Biochemist: A proline sits in one of the target's loops, with neighboring histidines in another and an arginine and tyrosine in a third. The protein is 2-amino-4-hydroxy-6-hydroxymethyldihydropteridine diphosphokinase, from an unclassified Marinobacterium.

The target sequence is: MHHILLGVGSNHHAESNIRAGLEQLTHFCSNIEHSPCYRSSAIDPTQPDYLNLVTKAETELDQESLISALKSIEIQQGRMSGRYCALDIDLLCFDQEIVESEQFNLPHKDLENYAHVLLPAADLCPNQQHPTLGYTFIELWNKKRDQLLENQSLYPHSL

The starting minibinder, built on two helices, is: QRKLTKREREELRKEILENVRILNNALSAMIEVAEGRLERLREEGASGGEYARFLEKFISFLEFMASAYGVVADAAKRL

Predicted structure:
Amino acid sequence: MHHILLGVGSNHHAESNIRAGLEQLTHFCSNIEHSPCYRSSAIDPTQPDYLNLVTKAETELDQESLISALKSIEIQQGRMSGRYCALDIDLLCFDQEIVESEQFNLPHKDLENYAHVLLPAADLCPNQQHPTLGYTFIELWNKKRDQLLENQSLYPHSL
Amino acid sequence: QRKLTKREREELRKEILENVRILNNALSAMIEVAEGRLERLREEGASGGEYARFLEKFISFLEFMASAYGVVADAAKRL
């Protein structure tokens, strides 16, 4: 049984695509908990706003199988290109594993670099430690919040 | 001719990007409504009609407008 943290986002039919994606997680994950949802300005200014949340769960799938299953969910929701993202589900943490490469990182770099990932992670798991930085997510948020919110708006959204 | 200060450039940049964000969200909402209507026409077997063709063209026009505002956003990022 592995403990995972997922970043979930959408900027196109966002509420329905997120709900559908979260339902699909129940097929291979257990003990699923979701953070509050946020509406955030997109990093790419040509895109519409995203809805974002973080999900904590457990799975018996290994890392490679989990990534493959997550990609299948994205494809089912009509993984879109251009300015639209129907559904994005990113693996943020897999147990305490540390992977550092040009194409793939665990913990995911977004967890330390973007408010729309870190804030919901801190809401859901405030006392969980970032595997490489050592800070808890709430400590990391308090340390970086002014910097991360400088060029991005972030508002609670009832999903 | 008066040149903008760094702070004035930053304020202008943020204002323009915020306005583009608002426009993109409005265009996205219109596109989503039109896409929903087009999907209902497909379910009803009416996707070959004039209304369906209008919705397709309307969506294309809205996408073009959103793309044009992307040019403004790219320019503003360089202020």

Structural biologist: All structures and binding outcomes here come from computation, with no measurement behind them. Each candidate is compared with the parent, the best design so far. Replacements are always in the binder.

Biochemist: What about Leu17 to Trp, Glu32 to Trp and Gly70 to Leu?

Structural biologist: Leu17 rests on the target's Pro45, Gly70 grazes its Thr46, and Glu32 lies against its His12 and His13, hydrogen-bonding to the His13 backbone. Predicted affinity falls sharply, with no reliable binding position. The added bulk may crowd the loops.

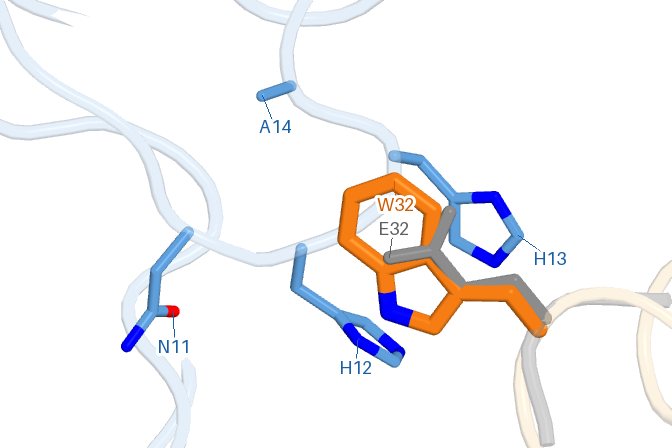
Glu32 to Trp, overlaid on the parent's pose near target His12 and His13, with the old side chain gray, the new orange and target residues blue. Each close-up shows one of several predicted models, with close polar atoms joined by dashes; a bond that most other predictions lack is treated as absent in the text.

Biochemist: And Asn25 to Gln, Glu63 to Pro and Ala73 to Asp?

Structural biologist: Asn25 hydrogen-bonds to the side chain and backbone of target Asp49, Glu63 touches target Tyr84, and Ala73 meets Pro45. This is a far poorer predicted binder, with no dependable placement. Proline may disrupt the second helix, though any of the three could be responsible.

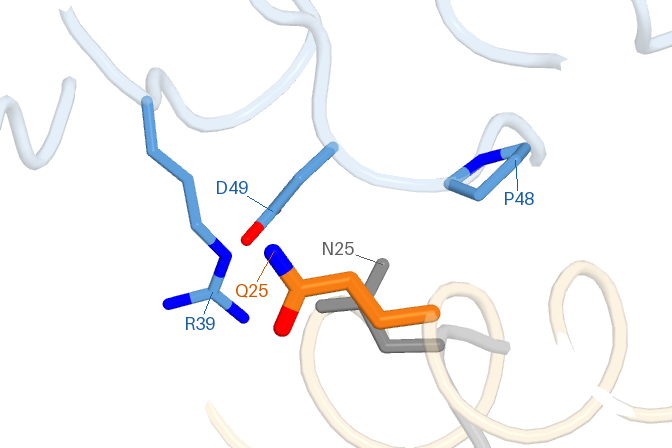
Asn25 to Gln, overlaid on the parent's pose near target Pro48 and Asp49.

Biochemist: Leu17 to Ile with Glu35 to Asp?

Structural biologist: Leu17 contacts Pro45, and Glu35 hydrogen-bonds to both target histidines. The candidate is far inferior by the score, and its docking is uncertain. Aspartate keeps the charge but may lack the reach.

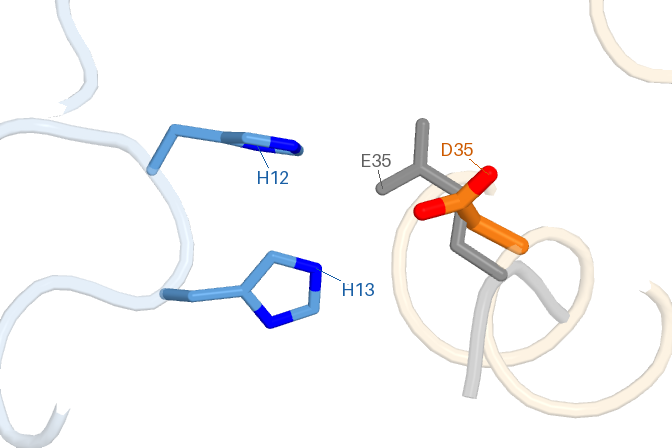
Glu35 to Asp beside target His12 and His13.

Biochemist: What comes of Ser28 to Ala and Ser67 to Asp?

Structural biologist: Ser28 sits against target Pro48, while Ser67 has no lasting partner. Predicted affinity is about unchanged, so the parent stays. Ala28 still meets Pro48, Asn25 now does too, and Asp67 forms a salt bridge with target Arg83. The contacts don't explain why these additions bring no gain.

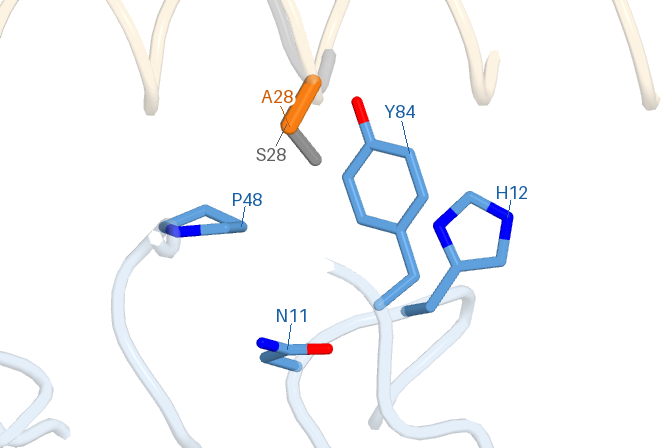
Ser28 to Ala near target His12, Pro48 and Tyr84.

Biochemist: Glu32 to Asp with Ala66 to Gly?

Structural biologist: Glu32 lies along the histidines, and Ala66 brushes Arg83. Predicted affinity drops steeply, and no convincing complex emerges. The shorter acid may miss the histidine loop, and glycine may loosen the second helix.

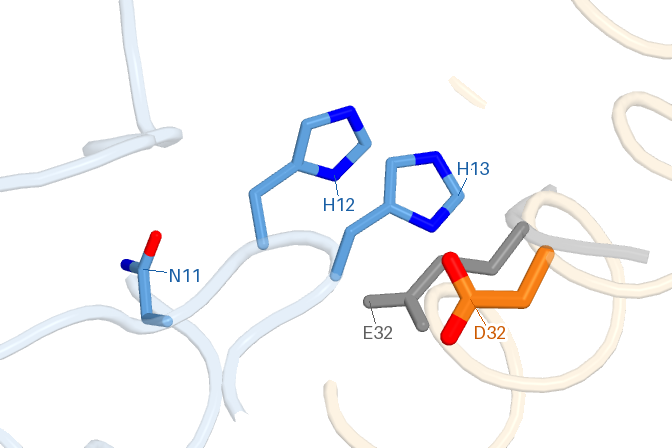
Glu32 to Asp beside target His12 and His13.

Biochemist: How do Asn24 to Pro and Lys77 to Arg fare?

Structural biologist: Asn24 hydrogen-bonds to the backbone at Pro45 and Thr46, and Lys77 leans on Pro45. They make a poorer predicted binder. Pro24 touches Thr46 without those bonds, and Arg77 keeps Pro45, but Leu17 loses it. Proline plausibly distorts the first helix.

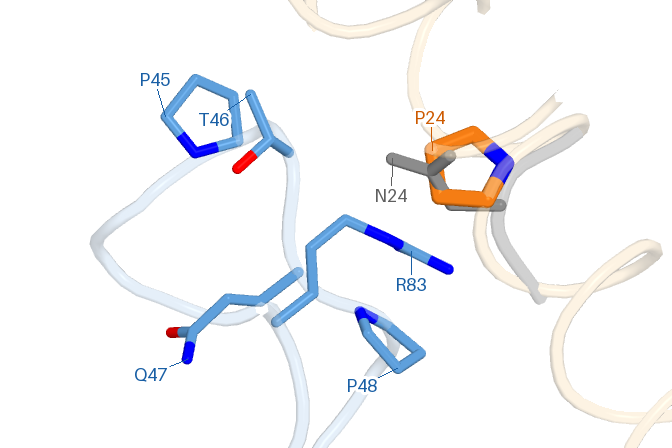
Asn24 to Pro beside target Pro45 through Pro48.

Biochemist: Asn24 to Ser, Glu32 to Lys and Ala66 to Phe?

Structural biologist: The originals meet the Pro45 loop's backbone, the histidines and, faintly, Arg83. By the score this is far inferior, with no trustworthy placement. Reversing the charge beside the histidines is one suspect, and bulk beside Arg83 another.

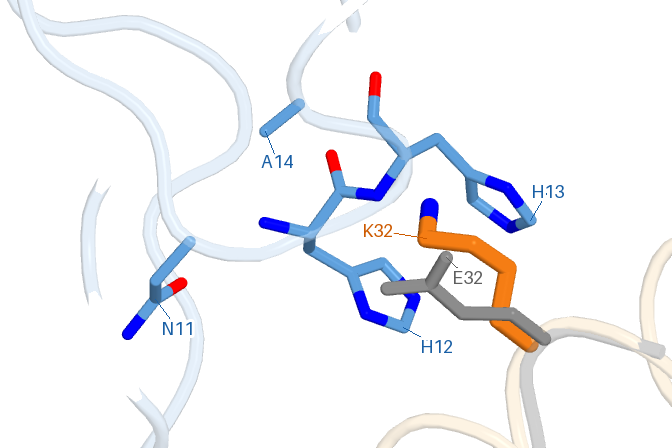
Glu32 to Lys, overlaid on the parent's pose near target His12 and His13.

Biochemist: What about Val20 to Met, Asn25 to Lys and Glu63 to Phe?

Structural biologist: Val20 skims Pro45, Asn25 bonds to Asp49, and Glu63 lies against Tyr84. Predicted affinity falls a long way, and the binding position is unresolved. Lysine could complement Asp49's charge, but may not reproduce asparagine's short-range hydrogen bonding.

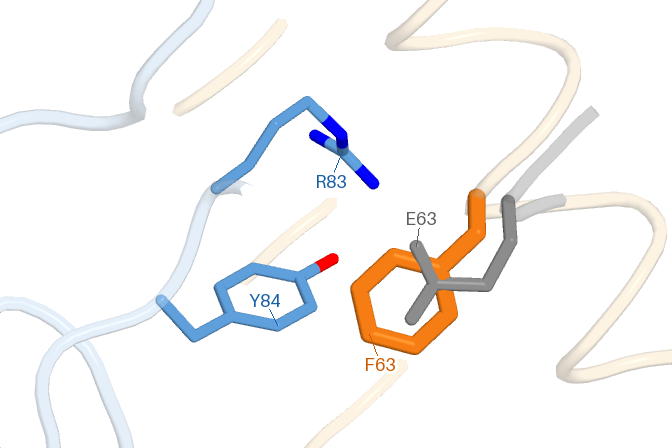
Glu63 to Phe, overlaid on the parent's pose near target Arg83 and Tyr84.

Biochemist: Arg21 to Glu, Ser28 to Ala and Glu32 to Tyr?

Structural biologist: Arg21 touches target Ser41 and forms a salt bridge with Asp49, Ser28 meets Pro48, and Glu32 meets the histidines. The result is a much poorer predicted binder that cannot be placed reliably. Ala28 is tolerated in an earlier candidate, so suspicion falls on an acid facing Asp49 and the loss of Glu32.

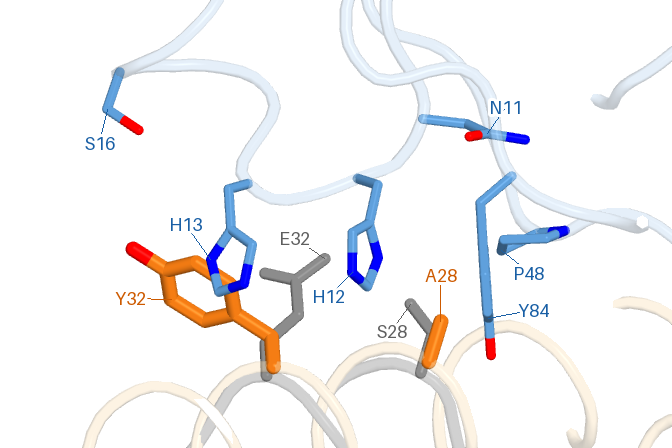
Glu32 to Tyr and Ser28 to Ala, overlaid on the parent's pose near target His12, His13 and Pro48.

Biochemist: Lys3 to Gly, Ser67 to Asp and Gly70 to Val?

Structural biologist: Lys3, in a binder loop, and Ser67 make no persistent target contact, while Gly70 only grazes Thr46. Predicted affinity rises, and all three carry into the new parent. Gly3 stays off the target, Asp67 pairs with Arg83, and Val70 fits against Thr46. Arg21 trades Asp49 for Pro45 and the backbone of target Ala42. Asn24 nestles against Thr46 but loses its Pro45 bond, and Ala73 leaves Pro45. Since Asp67 brings no gain alongside Ala28, valine's nonpolar contact is an appealing explanation, though it isn't isolated.

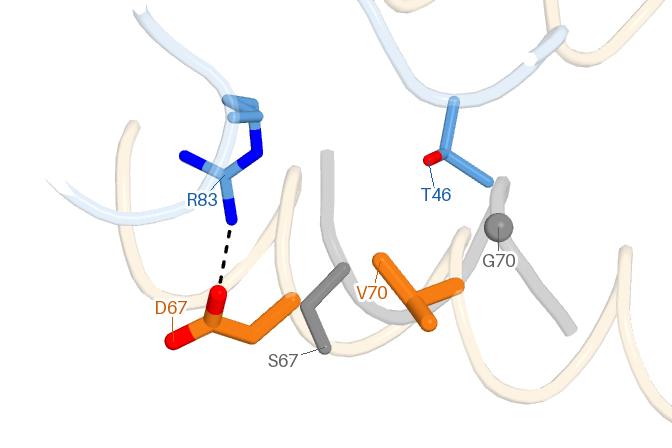
Gly70 to Val and Ser67 to Asp beside target Thr46 and Arg83.

Biochemist: Arg21 to Gln, Ser28 to Gln and Ile31 to Lys?

Structural biologist: Arg21 now spans Ser41, Ala42 and Pro45, Ser28 meets Pro48, and Ile31 lightly touches His12 and Tyr84. This candidate is far inferior by the score, with no settled docking. Glutamine may be too large for the space beside Pro48, among other possibilities.

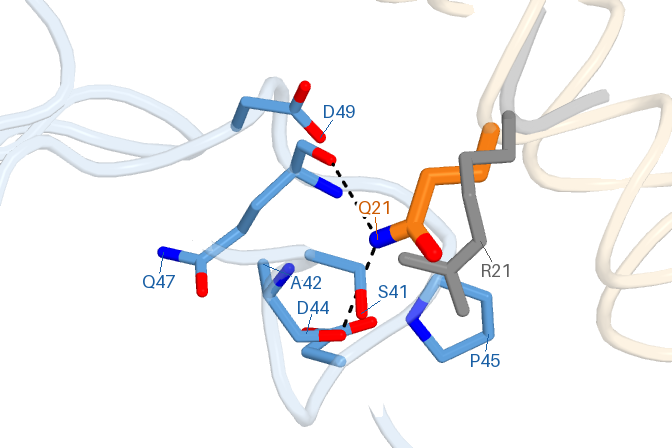
Arg21 to Gln near target Ser41, Ala42 and Pro45.

Biochemist: And Glu35 to Tyr with Ala66 to Arg?

Structural biologist: Glu35 bonds to the histidines, and Ala66 rests on Arg83 in this parent. Predicted affinity plunges, leaving the arrangement uncertain. Removing the histidines' acidic partner and setting arginine against arginine could both hurt.

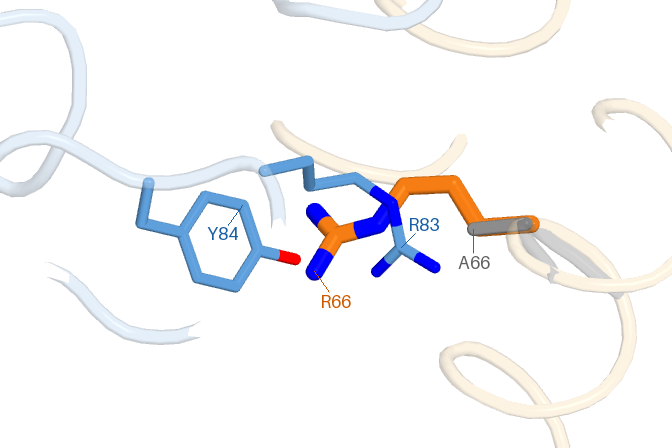
Ala66 to Arg, overlaid on the parent's pose near target Arg83 and Tyr84.

Biochemist: Ile31 to Tyr with Glu35 to Gln?

Structural biologist: Ile31 skims His12 and Tyr84, while Glu35 bonds to His12 and His13. It is a far poorer predicted binder. Tyr31 presses on His12 and Tyr84, and Gln35 keeps the hydrogen bonds, but Glu63 loses Arg83 and Tyr84. The new ring may displace that patch, or position 35 may need its charge.

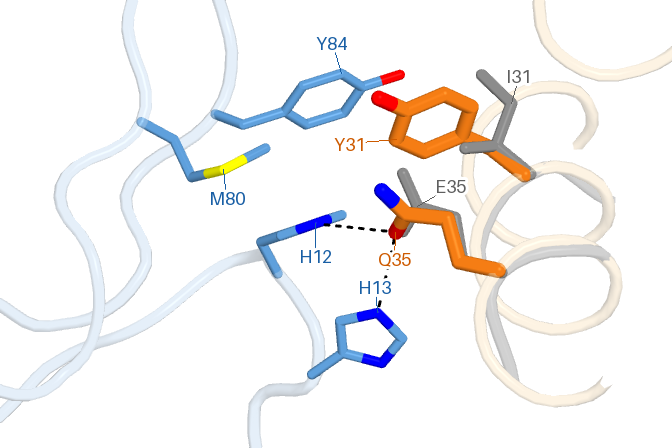
Glu35 to Gln and Ile31 to Tyr near target His12, His13 and Tyr84.

Biochemist: What happens with Asn24 to Val and Glu63 to Asn?

Structural biologist: Asn24 touches Thr46 and bonds to its backbone. Glu63 forms a salt bridge with Arg83, and both touches and hydrogen-bonds to Tyr84. The pair is superior by the score, and this becomes the parent. Val24 lies across target Thr46, Gln47 and Pro48, Asn63 hydrogen-bonds to Arg83 and Tyr84, and Arg21 lets go of Ser41. Broader nonpolar contact may outweigh the lost backbone bond, but neither replacement can claim the gain alone.

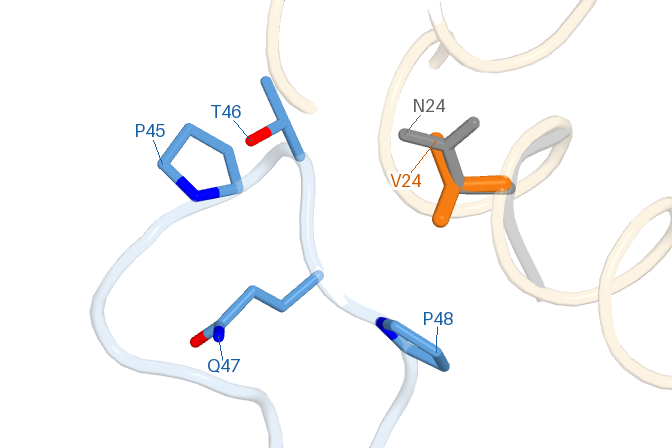
Asn24 to Val beside target Thr46, Gln47 and Pro48.

Biochemist: Glu18 to Ala, Arg53 to Gln and Val71 to Pro?

Structural biologist: None of these helical positions holds a target contact. Predicted affinity stays about level, and the parent is kept. The new residues also stay clear, while Leu17 regains Pro45. Lying outside the interface probably explains the tolerance, though it is surprising for proline.

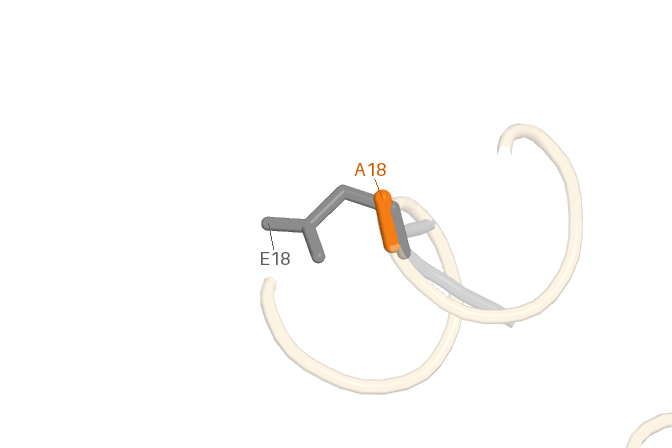
Glu18 to Ala, with no target residue close enough to draw.

Biochemist: Asn19 to Val with Phe58 to Arg?

Structural biologist: Neither has a regular target partner. The candidate is comparable by the score and isn't adopted. Neither replacement engages the target, and Leu17 again picks up Pro45, suggesting that contact adds little.

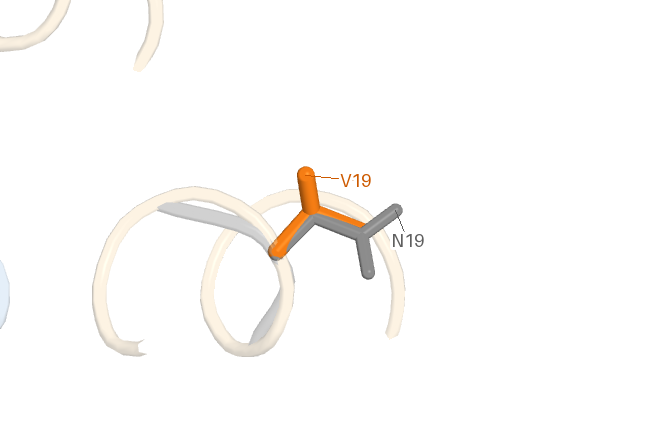
Asn19 to Val, with no target residue near enough to show.

Biochemist: Arg21 to Gln with Glu32 to Asp?

Structural biologist: Arg21 touches Pro45 and bonds to the Ala42 backbone, while Glu32 lies on both histidines and bonds to the His13 backbone. Predicted affinity falls heavily. Gln21 preserves arginine's contacts, but Asp32 scarcely reaches the histidines, and Val20 loses Thr46. That points toward the shortened acid, without clearing glutamine.

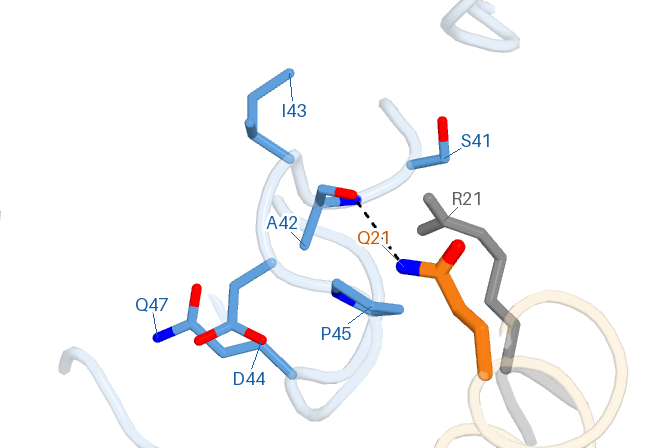
Arg21 to Gln near target Ala42 and Pro45.

Biochemist: Val20 to Lys and Asp67 to Trp?

Structural biologist: Val20 sits against Thr46, and Asp67 pairs with Arg83. This makes a much poorer predicted binder, with no credible docked position. A nonpolar contact and a charge pair both give way to larger side chains that may not fit.

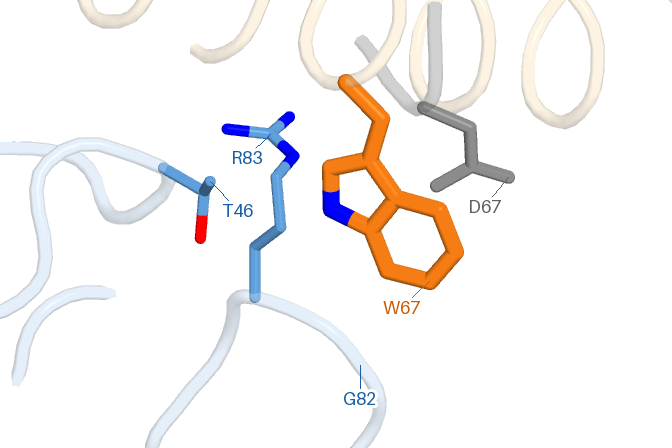
Asp67 to Trp near target Thr46 and Arg83.

Biochemist: Ile31 to Ser, Glu35 to His and Tyr69 to Thr?

Structural biologist: Ile31 brushes His12 and Tyr84, Glu35 bonds to the histidines, and Tyr69 grazes Thr46. By the score, the candidate is far inferior. Thr69 still grazes Thr46, but Ser31 and His35 disengage, Glu32 no longer rests on His12, and Asn63 loses Arg83 and Tyr84. Those neighboring patches may support each other.

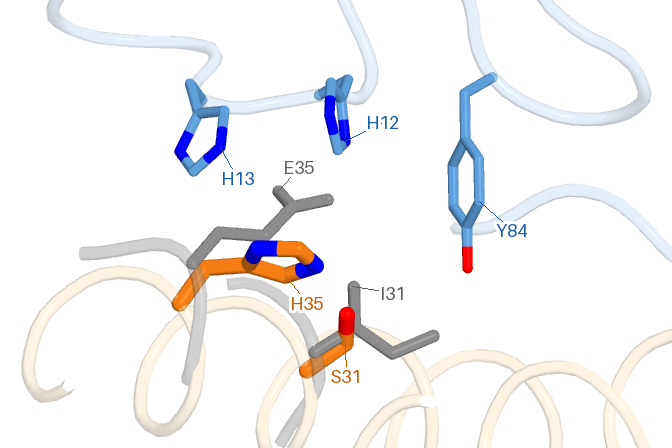
Glu35 to His and Ile31 to Ser near target His12, His13 and Tyr84.

Biochemist: Which design comes out best?

Structural biologist: The parent carrying Lys3 to Gly, Asn24 to Val, Glu63 to Asn, Ser67 to Asp and Gly70 to Val. It is a far better predicted binder than the start, with a confidently modelled interface.

Its sequence is: QRGLTKREREELRKEILENVRILVNALSAMIEVAEGRLERLREEGASGGEYARFLEKFISFLNFMADAYVVVADAAKRL

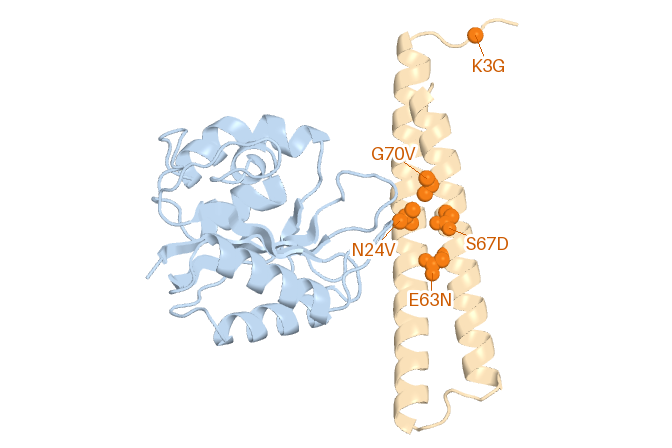
The final complex, with the target pale blue, the binder pale orange and side chains differing from the start as orange spheres.

Biochemist: So what does this target want from a binder?

Structural biologist: The predictions favor compact nonpolar side chains around the target's Thr46, supplied by binder Val20, Val24 and Val70, with a small residue at 28 against Pro48. Binder Arg21 and Asn25 flank that patch, hydrogen-bonding to the Ala42 backbone and Asp49. The target's histidines appear to want the reach and charge of glutamate at binder positions 32 and 35. Its Arg83 suits a small Ala66 and an acidic Asp67, with Asn63 bonding to both Arg83 and Tyr84.

Because the replacements come in groups, each preference is an inference. Still, the predictions argue against shortening or replacing either glutamate, exchanging Asn25 for longer residues, adding bulk or positive charge beside Arg83, and putting proline where a helix meets the target.